Mutating an antibody Fv against an EthD family reductase

The binder covers a mostly helical surface of an EthD family reductase from Actinomycetota, where alanines and prolines lie among charged and polar side chains. All structures and binding outcomes here come from computation, and none has been measured.

Target sequence: MDSFKAISCWSAPRPGEVEEFERHYWEVHVPLAAAIPGTVSLTLTRTDEGLEGAPPSYYRVAETVFESREALAAAMRTPQWAALRADAAVMHERFGVTLANGLGTPRPVELSAGG

Starting Fv: VH: DVQLQESGPSLVKPSQTLSLTCSVTGDSIKYSLWSWIRKFPGNRLEYMGYVLYDGQTGYNPSLKSRISITRDTSKNQYYLDLNSVTTEDTATYYCANLIKNYWGQGTLVTVSA VL: DIVLTQSPATLSVTPGNSVSLSCRASQSIFTFLHWYQQKSHESPRLLIKAAKTLESGIPSRFSGSGSGTDFTLSINSVETEDFGMYFCQQDAGEISTFGGGTKLEIK

This is the structural model for those sequences.
């Protein structure tokens, strides 16, 4: 079974709106995302910094692993998905954030022992 | 602490409209997905429909000509209207948010002449 | 509509024995199936989500398995508090549906 990953990247909210954005994100958006059928795992990252002193390219990143590409396609037809999409529009209107998405098949890589 | 409470008449005559209110405390209905579910006397459950933030609704096809689900965010309430009821609509009615696993206590509505 | 067929309709069991309850879907629903318990005069209680994930606070004697069209709820060593109705629910379609239920009763 080949799992399938969705990566969602949110831009930063307007200055001064971070606390209200975070409250909405955790109280409203995340429960909707966590309820999507077929979800194997959901990992959320707030990027607080960029590499080598650069500003971060994104503000909030979600990585969702689904059972398969087919399971994601089925999940997209559910009312849970419609609710999540509706809230994405709310976040854009309230906080001025934009969303970028990518879908793909994760491939694990065996790590080297070093040296 | 979140509570969902159904209210409305316990007896409705055939051909009338069944109207119920779900009052929500401890959370806001402004967001998420809010549903009505009923349980018939034979212990069969039926998902009736839902309402979303933007007013989008989805209804069970067996009910779609008779059902309306609406909300009033200023009162933190959402509503069920089921038109043209018959004795087959006798059931315990629940309001619920299945995403957050919230359930009301249920209210028995009897349709009888 | 996606039809869920639960069997048996009634299952009589002596406490301490183990049982399995079946739910079969009319088309593949992947793992988009959930199990609920409902006792008299109570609201449904979520037991298993996504076919096999135990809900927080639910005893580990409950377990779920299956994918596609055939799903099973298992109760290992039934306790007296487990008697009541059990329902499966799918959320793979535009509108959710429930199975007809299995009544678990004392033998």
């Amino acid at each position: 079974m080949d799992s399938f990953k969705a990566i969602s990247c949110w831009s930063a909210p307007r200055p001064g709106e971070v606390e209200e954005f975070e409250r909405h994100y955790w109280e409203v958006h995340v429960p909707l995302a966590a309820a999507i059928p077929g979800t194997v795992s959901l990992t959320l990252t707030r990027t607080d910094e960029g590499l080598e002193g650069a500003p971060p390219s994104y503000y909030r990143v979600a990585e969702t692993v689904f059972e398969s590409r087919e399971a994601l396609a089925a999940a997209m037809r559910t009312p849970q998905w419609a609710a999540l999409r509706a809230d994405a529009a709310v976040m854009h209107e309230r906080f001025g954030v934009t969303l970028a998405n990518g879908l793909g098949t994760p491939r694990p890589v065996e790590l080297s022992a070093g040296g | 602490d979140v509570q969902l409470q159904e209210s409305g008449p316990s007896l409705v005559k055939p051909s009338q409209t069944l109207s119920l209110t779900c009052s929500v405390t401890g959370d806001s209905i402004k967001y998420s997905l809010w549903s009505w579910i009923r349980k018939f006397p034979g212990n069969r459950l039926e998902y009736m429909g839902y309402v979303l933030y933007d007013g989008q609704t989805g209804y069970n096809p067996s009910l779609k000509s008779r059902i309306s689900i609406t909300r009033d965010t200023s009162k933190n309430q959402y509503y069920l209207d089921l038109n043209s009821v018959t004795t087959e609509d006798t059931a315990t009615y629940y309001c619920a948010n299945l995403i957050k696993n919230y359930w009301g206590q249920g209210t028995l509505v009897t349709v009888s002449a | 509509d996606i039809v869920l067929t639960q069997s048996p309709a009634t299952l009589s069991v002596t406490p301490g024995n183990s049982v399995s309850l079946s739910c079969r879907a009319s088309q593949s629903i992947f793992t988009f199936l959930h199990w609920y318990q409902q006792k008299s005069h109570e609201s449904p209680r979520l037991l298993i989500k996504a076919a096999k994930t135990l809900e927080s606070g639910i005893p580990s004697r409950f377990s779920g398995s299956g994918s596609g069209t055939d799903f099973t709820l298992s109760i290992n060593s039934v306790e007296t508090e487990d008697f009541g109705m059990y329902f499966c629910q799918q959320d793979a379609g535009e509108i959710s549906t429930f199975g007809g239920g299995t009544k678990l009763e004392i033998k």

Numbering is sequential along each chain and follows no antibody scheme. At the start, heavy-chain L33, Y50 and L52 gather around target P79, A82 and A83, while heavy-chain Y31 reaches target H24, V28 and R94. Light-chain F30 and F32 cover target E70, A71, A74 and A75 and the target loop at P37 and G38. This design is the first baseline.

Mutant 1 combines heavy-chain D54->R/I99->D with light-chain D91->Y and is predicted to bind more tightly. In CDR-H2, D54 only grazes target A86, whereas arginine forms a salt bridge with target E93. In CDR-H3, aspartate gives up isoleucine's contact with target L32, keeps A35 and Q80, and hydrogen-bonds to Q80. In CDR-L3, tyrosine stays on target P37 but loses Q80, so the bond to that glutamine changes chains. The new polar pairs may outweigh the losses, which include the heavy-chain Y31 bond to target R94, but no mutation is isolated. All three enter the baseline.

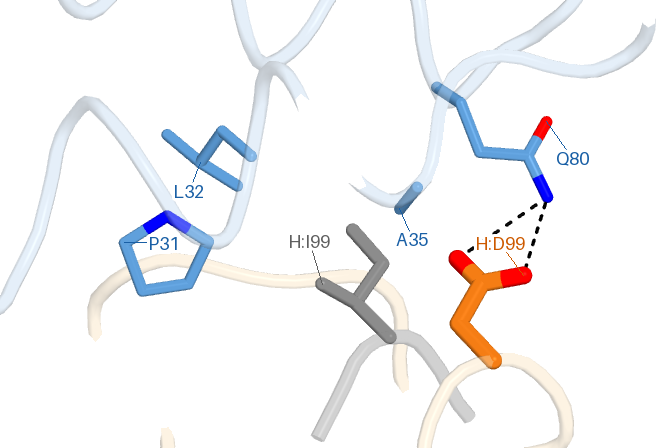
Heavy-chain I99->D near target L32, A35 and Q80, with the old side chain gray, the new one orange and target residues blue. Here and below, any dashes link polar atoms that lie close in one sampled model; the discussion ignores those that don't recur across predictions.

Mutant 2, heavy-chain Y53->R/D99->I with light-chain F32->V, ranks far worse and has no reliable pose. In the baseline, heavy-chain Y53 lies along target L32, A83, A86 and V90 and hydrogen-bonds to D87, while light-chain F32 in CDR-L1 covers target P37, G38, A71 and A74. Valine may be too short to span that patch, and isoleucine cannot keep the bond to target Q80.

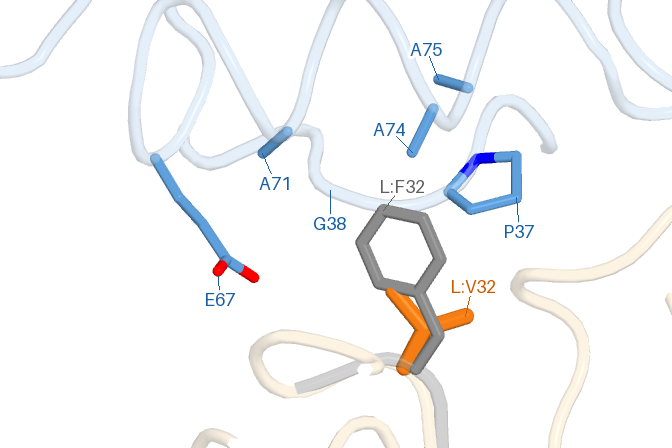
Light-chain F32->V overlaid on the baseline pose, near target P37, G38, A71 and A74.

Mutant 3 carries heavy-chain Y31->F with light-chain F30->M/Y91->I, and the predicted effect is strongly negative. The replaced rings rest on target V28, on E70, A71 and A74, and on P37, respectively. Flat rings may suit these patches better than methionine or isoleucine, though the new complex is too uncertain to show this.

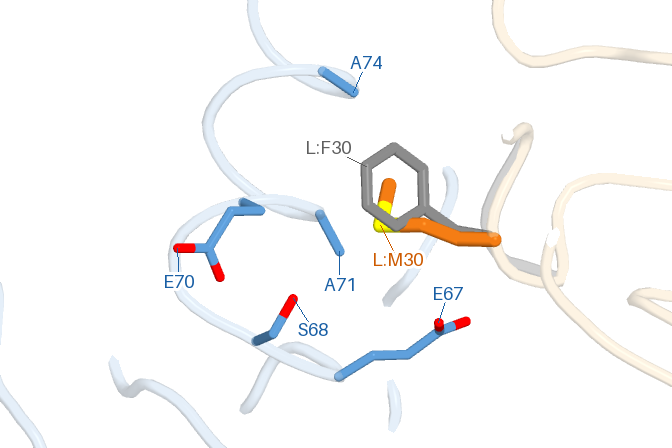
Light-chain F30->M overlaid on the baseline pose, beside target E70, A71 and A74.

Mutant 4, heavy-chain Y53->F with light-chain Y91->I, is predicted to weaken binding greatly. Phenylalanine lacks the hydroxyl that presumably bonds to target D87, and isoleucine replaces the ring at target P37 with a branched side chain. No dependable pose emerges. The light-chain mutation is shared with mutant 3, which makes it a suspect without isolating it.

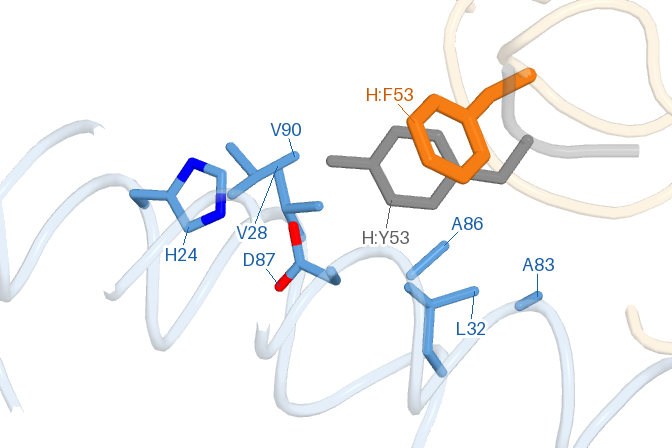
Heavy-chain Y53->F overlaid on the baseline pose, among target L32, A83, D87 and V90.

Mutant 5, heavy-chain L33->S/Y53->G, comes out far behind in the prediction and cannot be placed with confidence. Serine shortens the CDR-H1 side chain that meets target P79, and glycine removes the one lying along target A83 to V90. Lost nonpolar contact and a looser CDR-H2 are both plausible causes.

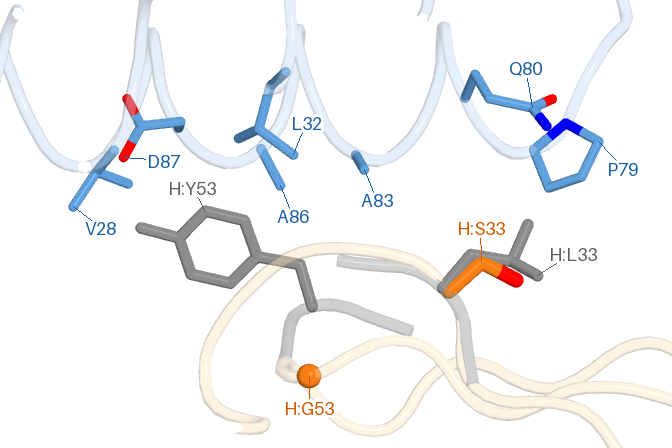
Heavy-chain L33->S/Y53->G overlaid on the baseline pose, near target P79, A83 and D87.

For mutant 6, heavy-chain L52->W/D99->A with light-chain F32->L, predicted binding is much weaker. The pose is unresolved, so only the old contacts offer clues. Tryptophan may crowd target P79 and A83, alanine has no side-chain group to bond with target Q80, and leucine offers less flat surface to target P37 and G38.

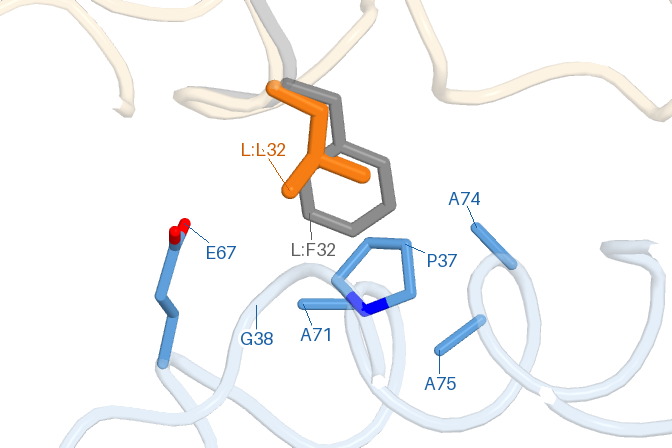
Light-chain F32->L overlaid on the baseline pose, facing target P37, G38, A71 and A74.

Mutant 7, heavy-chain Y53->Q/R54->N with light-chain Y91->N, comes out ahead in the prediction. Heavy-chain Q53 trades tyrosine's broad contact and its bond to target D87 for contact with target A83 and a hydrogen bond to that residue's backbone. Heavy-chain N54 gives up the salt bridge to target E93 and rests on A86. Light-chain N91 still meets target P37, while light-chain T31 loses its bond to target E67. Neutral amides may suit a helix whose small alanines leave the backbone accessible. Evidently this combination needs neither the two tyrosines nor the salt bridge, and it becomes the baseline.

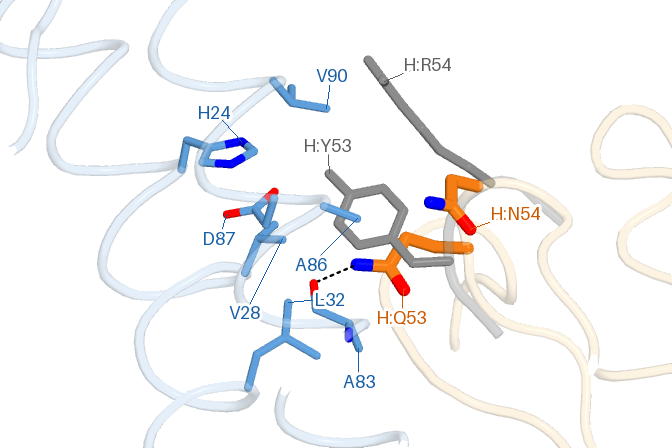
Heavy-chain Y53->Q/R54->N beside target A83, A86, D87 and V90.

Mutant 8, heavy-chain L33->Y/D99->N, is predicted to bind more weakly. Tyrosine keeps leucine's contact with target P79, adds Q80 and A83, and hydrogen-bonds to Q80. Asparagine keeps target A35 but lets go of Q80. Aspartate may be the better partner for that glutamine, and the added contacts do not amount to a predicted gain.

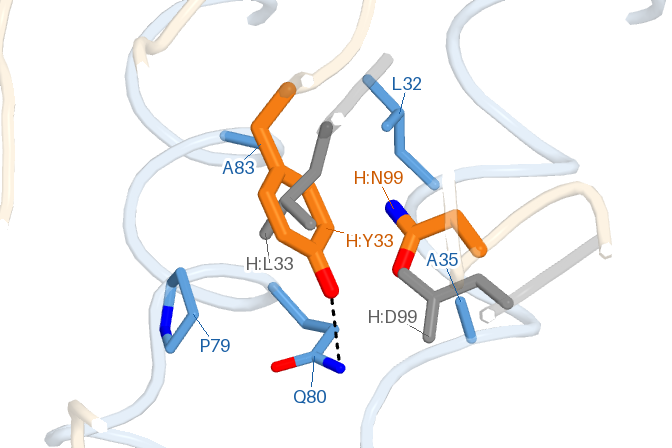
Heavy-chain L33->Y/D99->N around target A35, P79, Q80 and A83.

Mutant 9, heavy-chain S32->W/L52->K/D99->Q, ranks far worse, with no trustworthy pose. Tryptophan adds bulk where serine just brushes target L32, lysine brings charge to target A82 and A83, and glutamine lengthens and neutralizes the partner of target Q80. Any of these could be responsible.

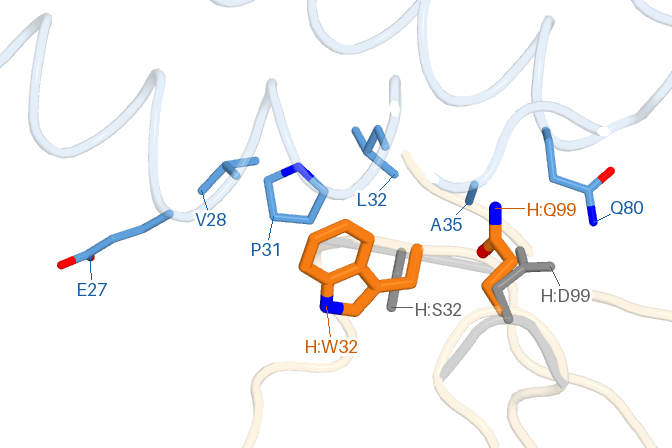
Heavy-chain S32->W/D99->Q overlaid on the baseline pose, near target V28, L32, A35 and Q80.

Mutant 10 joins heavy-chain L33->V to light-chain F32->L/N91->Y, with a large negative predicted effect. Valine still touches target P79, but the light-chain contacts shift. Light-chain residue 32 leaves target P37, G38, A74 and A75 for P31, and light-chain residue 91 moves from target P37 to L32. Since mutant 1 accommodates this tyrosine, losing the phenylalanine is a plausible, unproven cause of the shift.

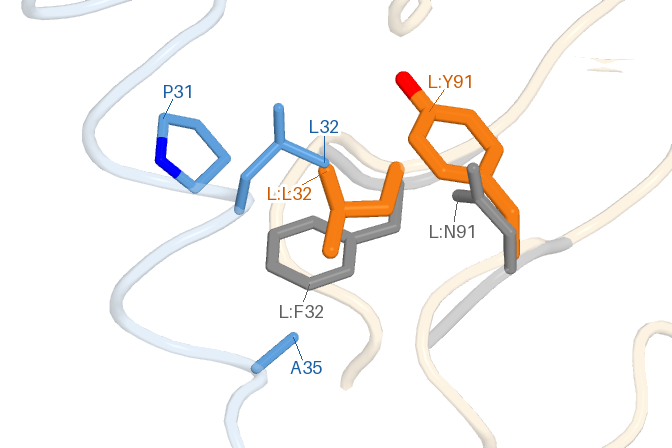
Light-chain F32->L/N91->Y near target P31, L32 and A35, with the old binder overlaid on the new pose.

Mutant 11, heavy-chain K30->T/L52->F with light-chain N91->F, is predicted to bind far more weakly. Heavy-chain residue 30 has no stable contact in either form. The phenylalanines keep their predecessors' partners, target A82 and A83 for the heavy chain and target P37 for the light. However, heavy-chain Q53 and N54 lose target A83 and A86, backbone bond included, suggesting that the larger neighboring ring pushes CDR-H2 away from the helix.

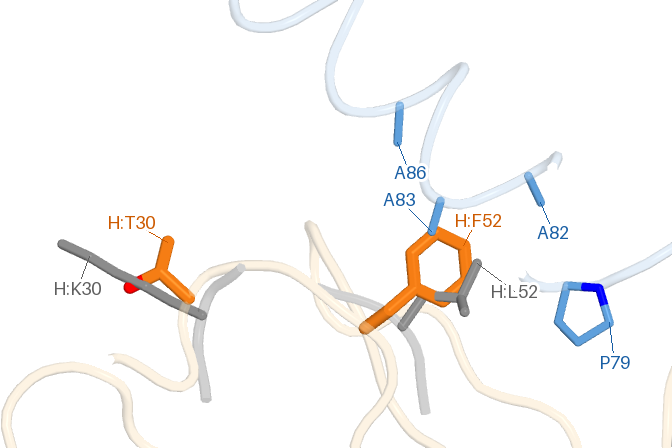
Heavy-chain K30->T/L52->F with target P79, A82, A83 and A86.

Mutant 12, heavy-chain Q53->N with light-chain A92->S, is predicted to strengthen binding. Asparagine, one methylene shorter, keeps both the contact and the backbone bond to target A83, while heavy-chain L52 exchanges target A83 for P79. In CDR-L3, serine only skims target A74 and T78, as alanine does. A shorter amide may make the same bond with less flexibility to lose, but the contacts do not clearly explain the gain. Both mutations join the baseline.

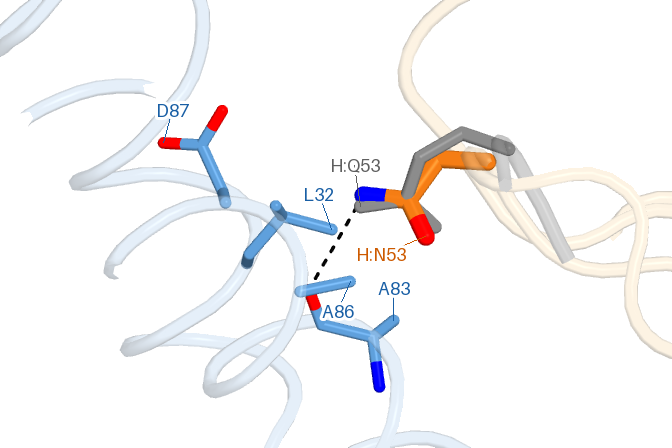
Heavy-chain Q53->N next to target L32, A83, A86 and D87.

Mutant 13, heavy-chain L33->D/Y50->N/D99->L, falls far behind in the prediction and finds no convincing pose. Two hydrophobic side chains on target P79 become small and polar, while the hydrogen-bonding partner of target Q80 becomes nonpolar. The chemistry is probably mismatched at both spots.

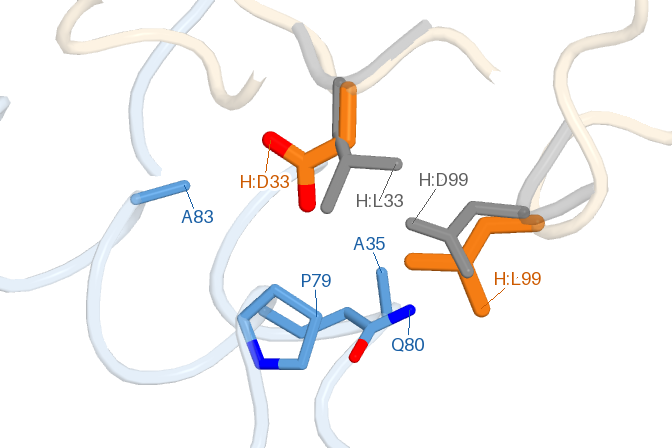
Heavy-chain L33->D/D99->L overlaid on the baseline pose, near target A35, P79 and Q80.

Mutant 14 has heavy-chain Y50->F/N53->K with light-chain F30->Y and ranks much worse. Heavy-chain F50 retains target P79, and light-chain Y30 retains target E70, A71 and A74 but drops E67. Lysine loses the backbone bond to target A83 and hardly reaches A86 and V90, while heavy-chain N54 also leaves target A86. As in mutant 11, a disengaged CDR-H2 is a likely explanation.

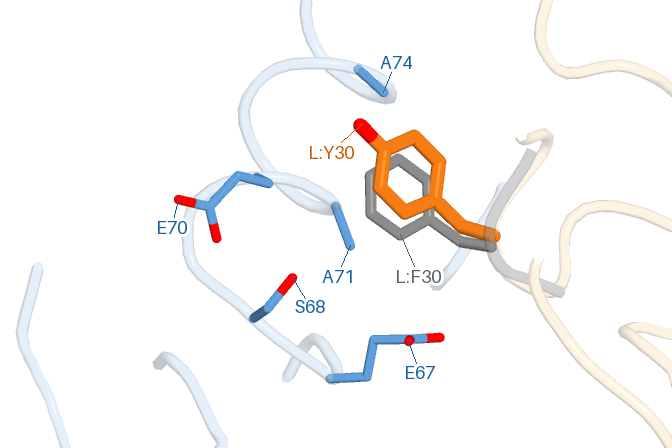
Light-chain F30->Y alongside target E67, E70, A71 and A74.

In mutant 15, heavy-chain Y31->D/N53->W with light-chain G93->Y, the predicted effect is sharply negative. Aspartate puts charge beside target V28, tryptophan replaces the amide bonded to target A83, and tyrosine adds bulk where glycine lightly meets target R77, T78 and P79. Crowding is possible, but the pose is too uncertain to confirm it.

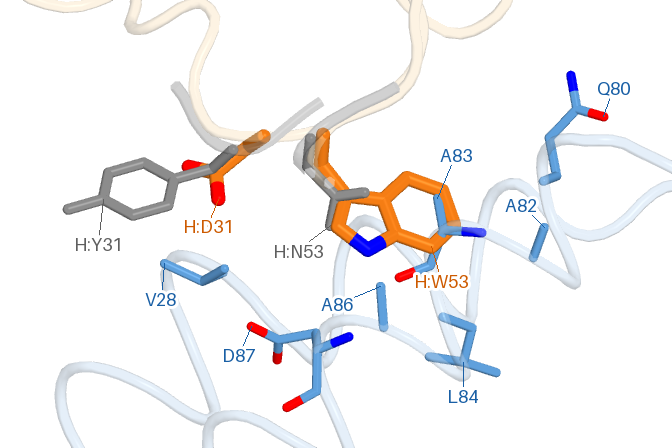
Heavy-chain Y31->D/N53->W overlaid on the baseline pose, near target V28, A83, A86 and D87.

Mutant 16, heavy-chain L33->F/L52->F/N53->Y, is predicted to weaken binding substantially. Heavy-chain F33 extends from target P79 to Q80 and A83, and heavy-chain F52 moves from target P79 and A82 to L32 and A83. The tyrosine holds no lasting contact, so the bond to target A83 disappears, and heavy-chain N54 loses target A86. Tyrosine fits here in mutant 1, so the combined bulk of three rings may be the problem.

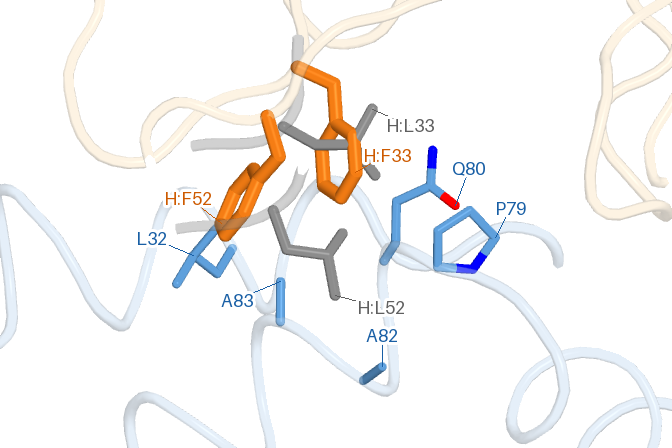
Heavy-chain L33->F/L52->F among target L32, P79, Q80, A82 and A83.

The best design is mutant 12, which has a confidently modelled interface and is predicted to bind far more tightly than the start. It carries heavy-chain Y53->N/D54->N/I99->D and light-chain D91->N/A92->S.

Final Fv: VH: DVQLQESGPSLVKPSQTLSLTCSVTGDSIKYSLWSWIRKFPGNRLEYMGYVLNNGQTGYNPSLKSRISITRDTSKNQYYLDLNSVTTEDTATYYCANLDKNYWGQGTLVTVSA VL: DIVLTQSPATLSVTPGNSVSLSCRASQSIFTFLHWYQQKSHESPRLLIKAAKTLESGIPSRFSGSGSGTDFTLSINSVETEDFGMYFCQQNSGEISTFGGGTKLEIK

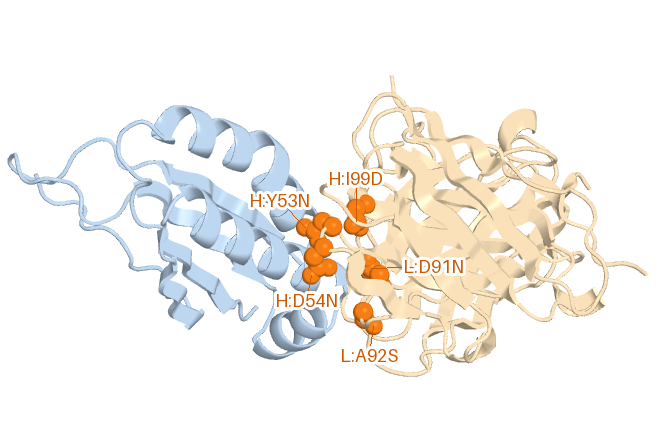
The final complex, with the target pale blue, the binder pale orange and side chains that differ from the start as orange spheres.

The predictions favor nonpolar cover over this target's prolines and alanines, together with a few short polar side chains. That means keeping light-chain F30 and F32 over the target helix around A74 and the loop at P37, heavy-chain L33, Y50 and L52 around target P79, and heavy-chain Y31 on target V28. The preferred polar set is heavy-chain D99 bonded to target Q80, heavy-chain N53 bonded to the backbone of target A83, heavy-chain N54 on target A86 and light-chain N91 on target P37.

The predictions disfavor rings at heavy-chain 33 and 52, polar replacements around target P79, positive charge at heavy-chain 53, replacing heavy-chain D99 and shrinking light-chain F32. Every mutant changes several positions, so these preferences are inferred from combinations. Added bulk looks especially unfavorable when it comes at the cost of the hydrogen bond to the backbone of target A83.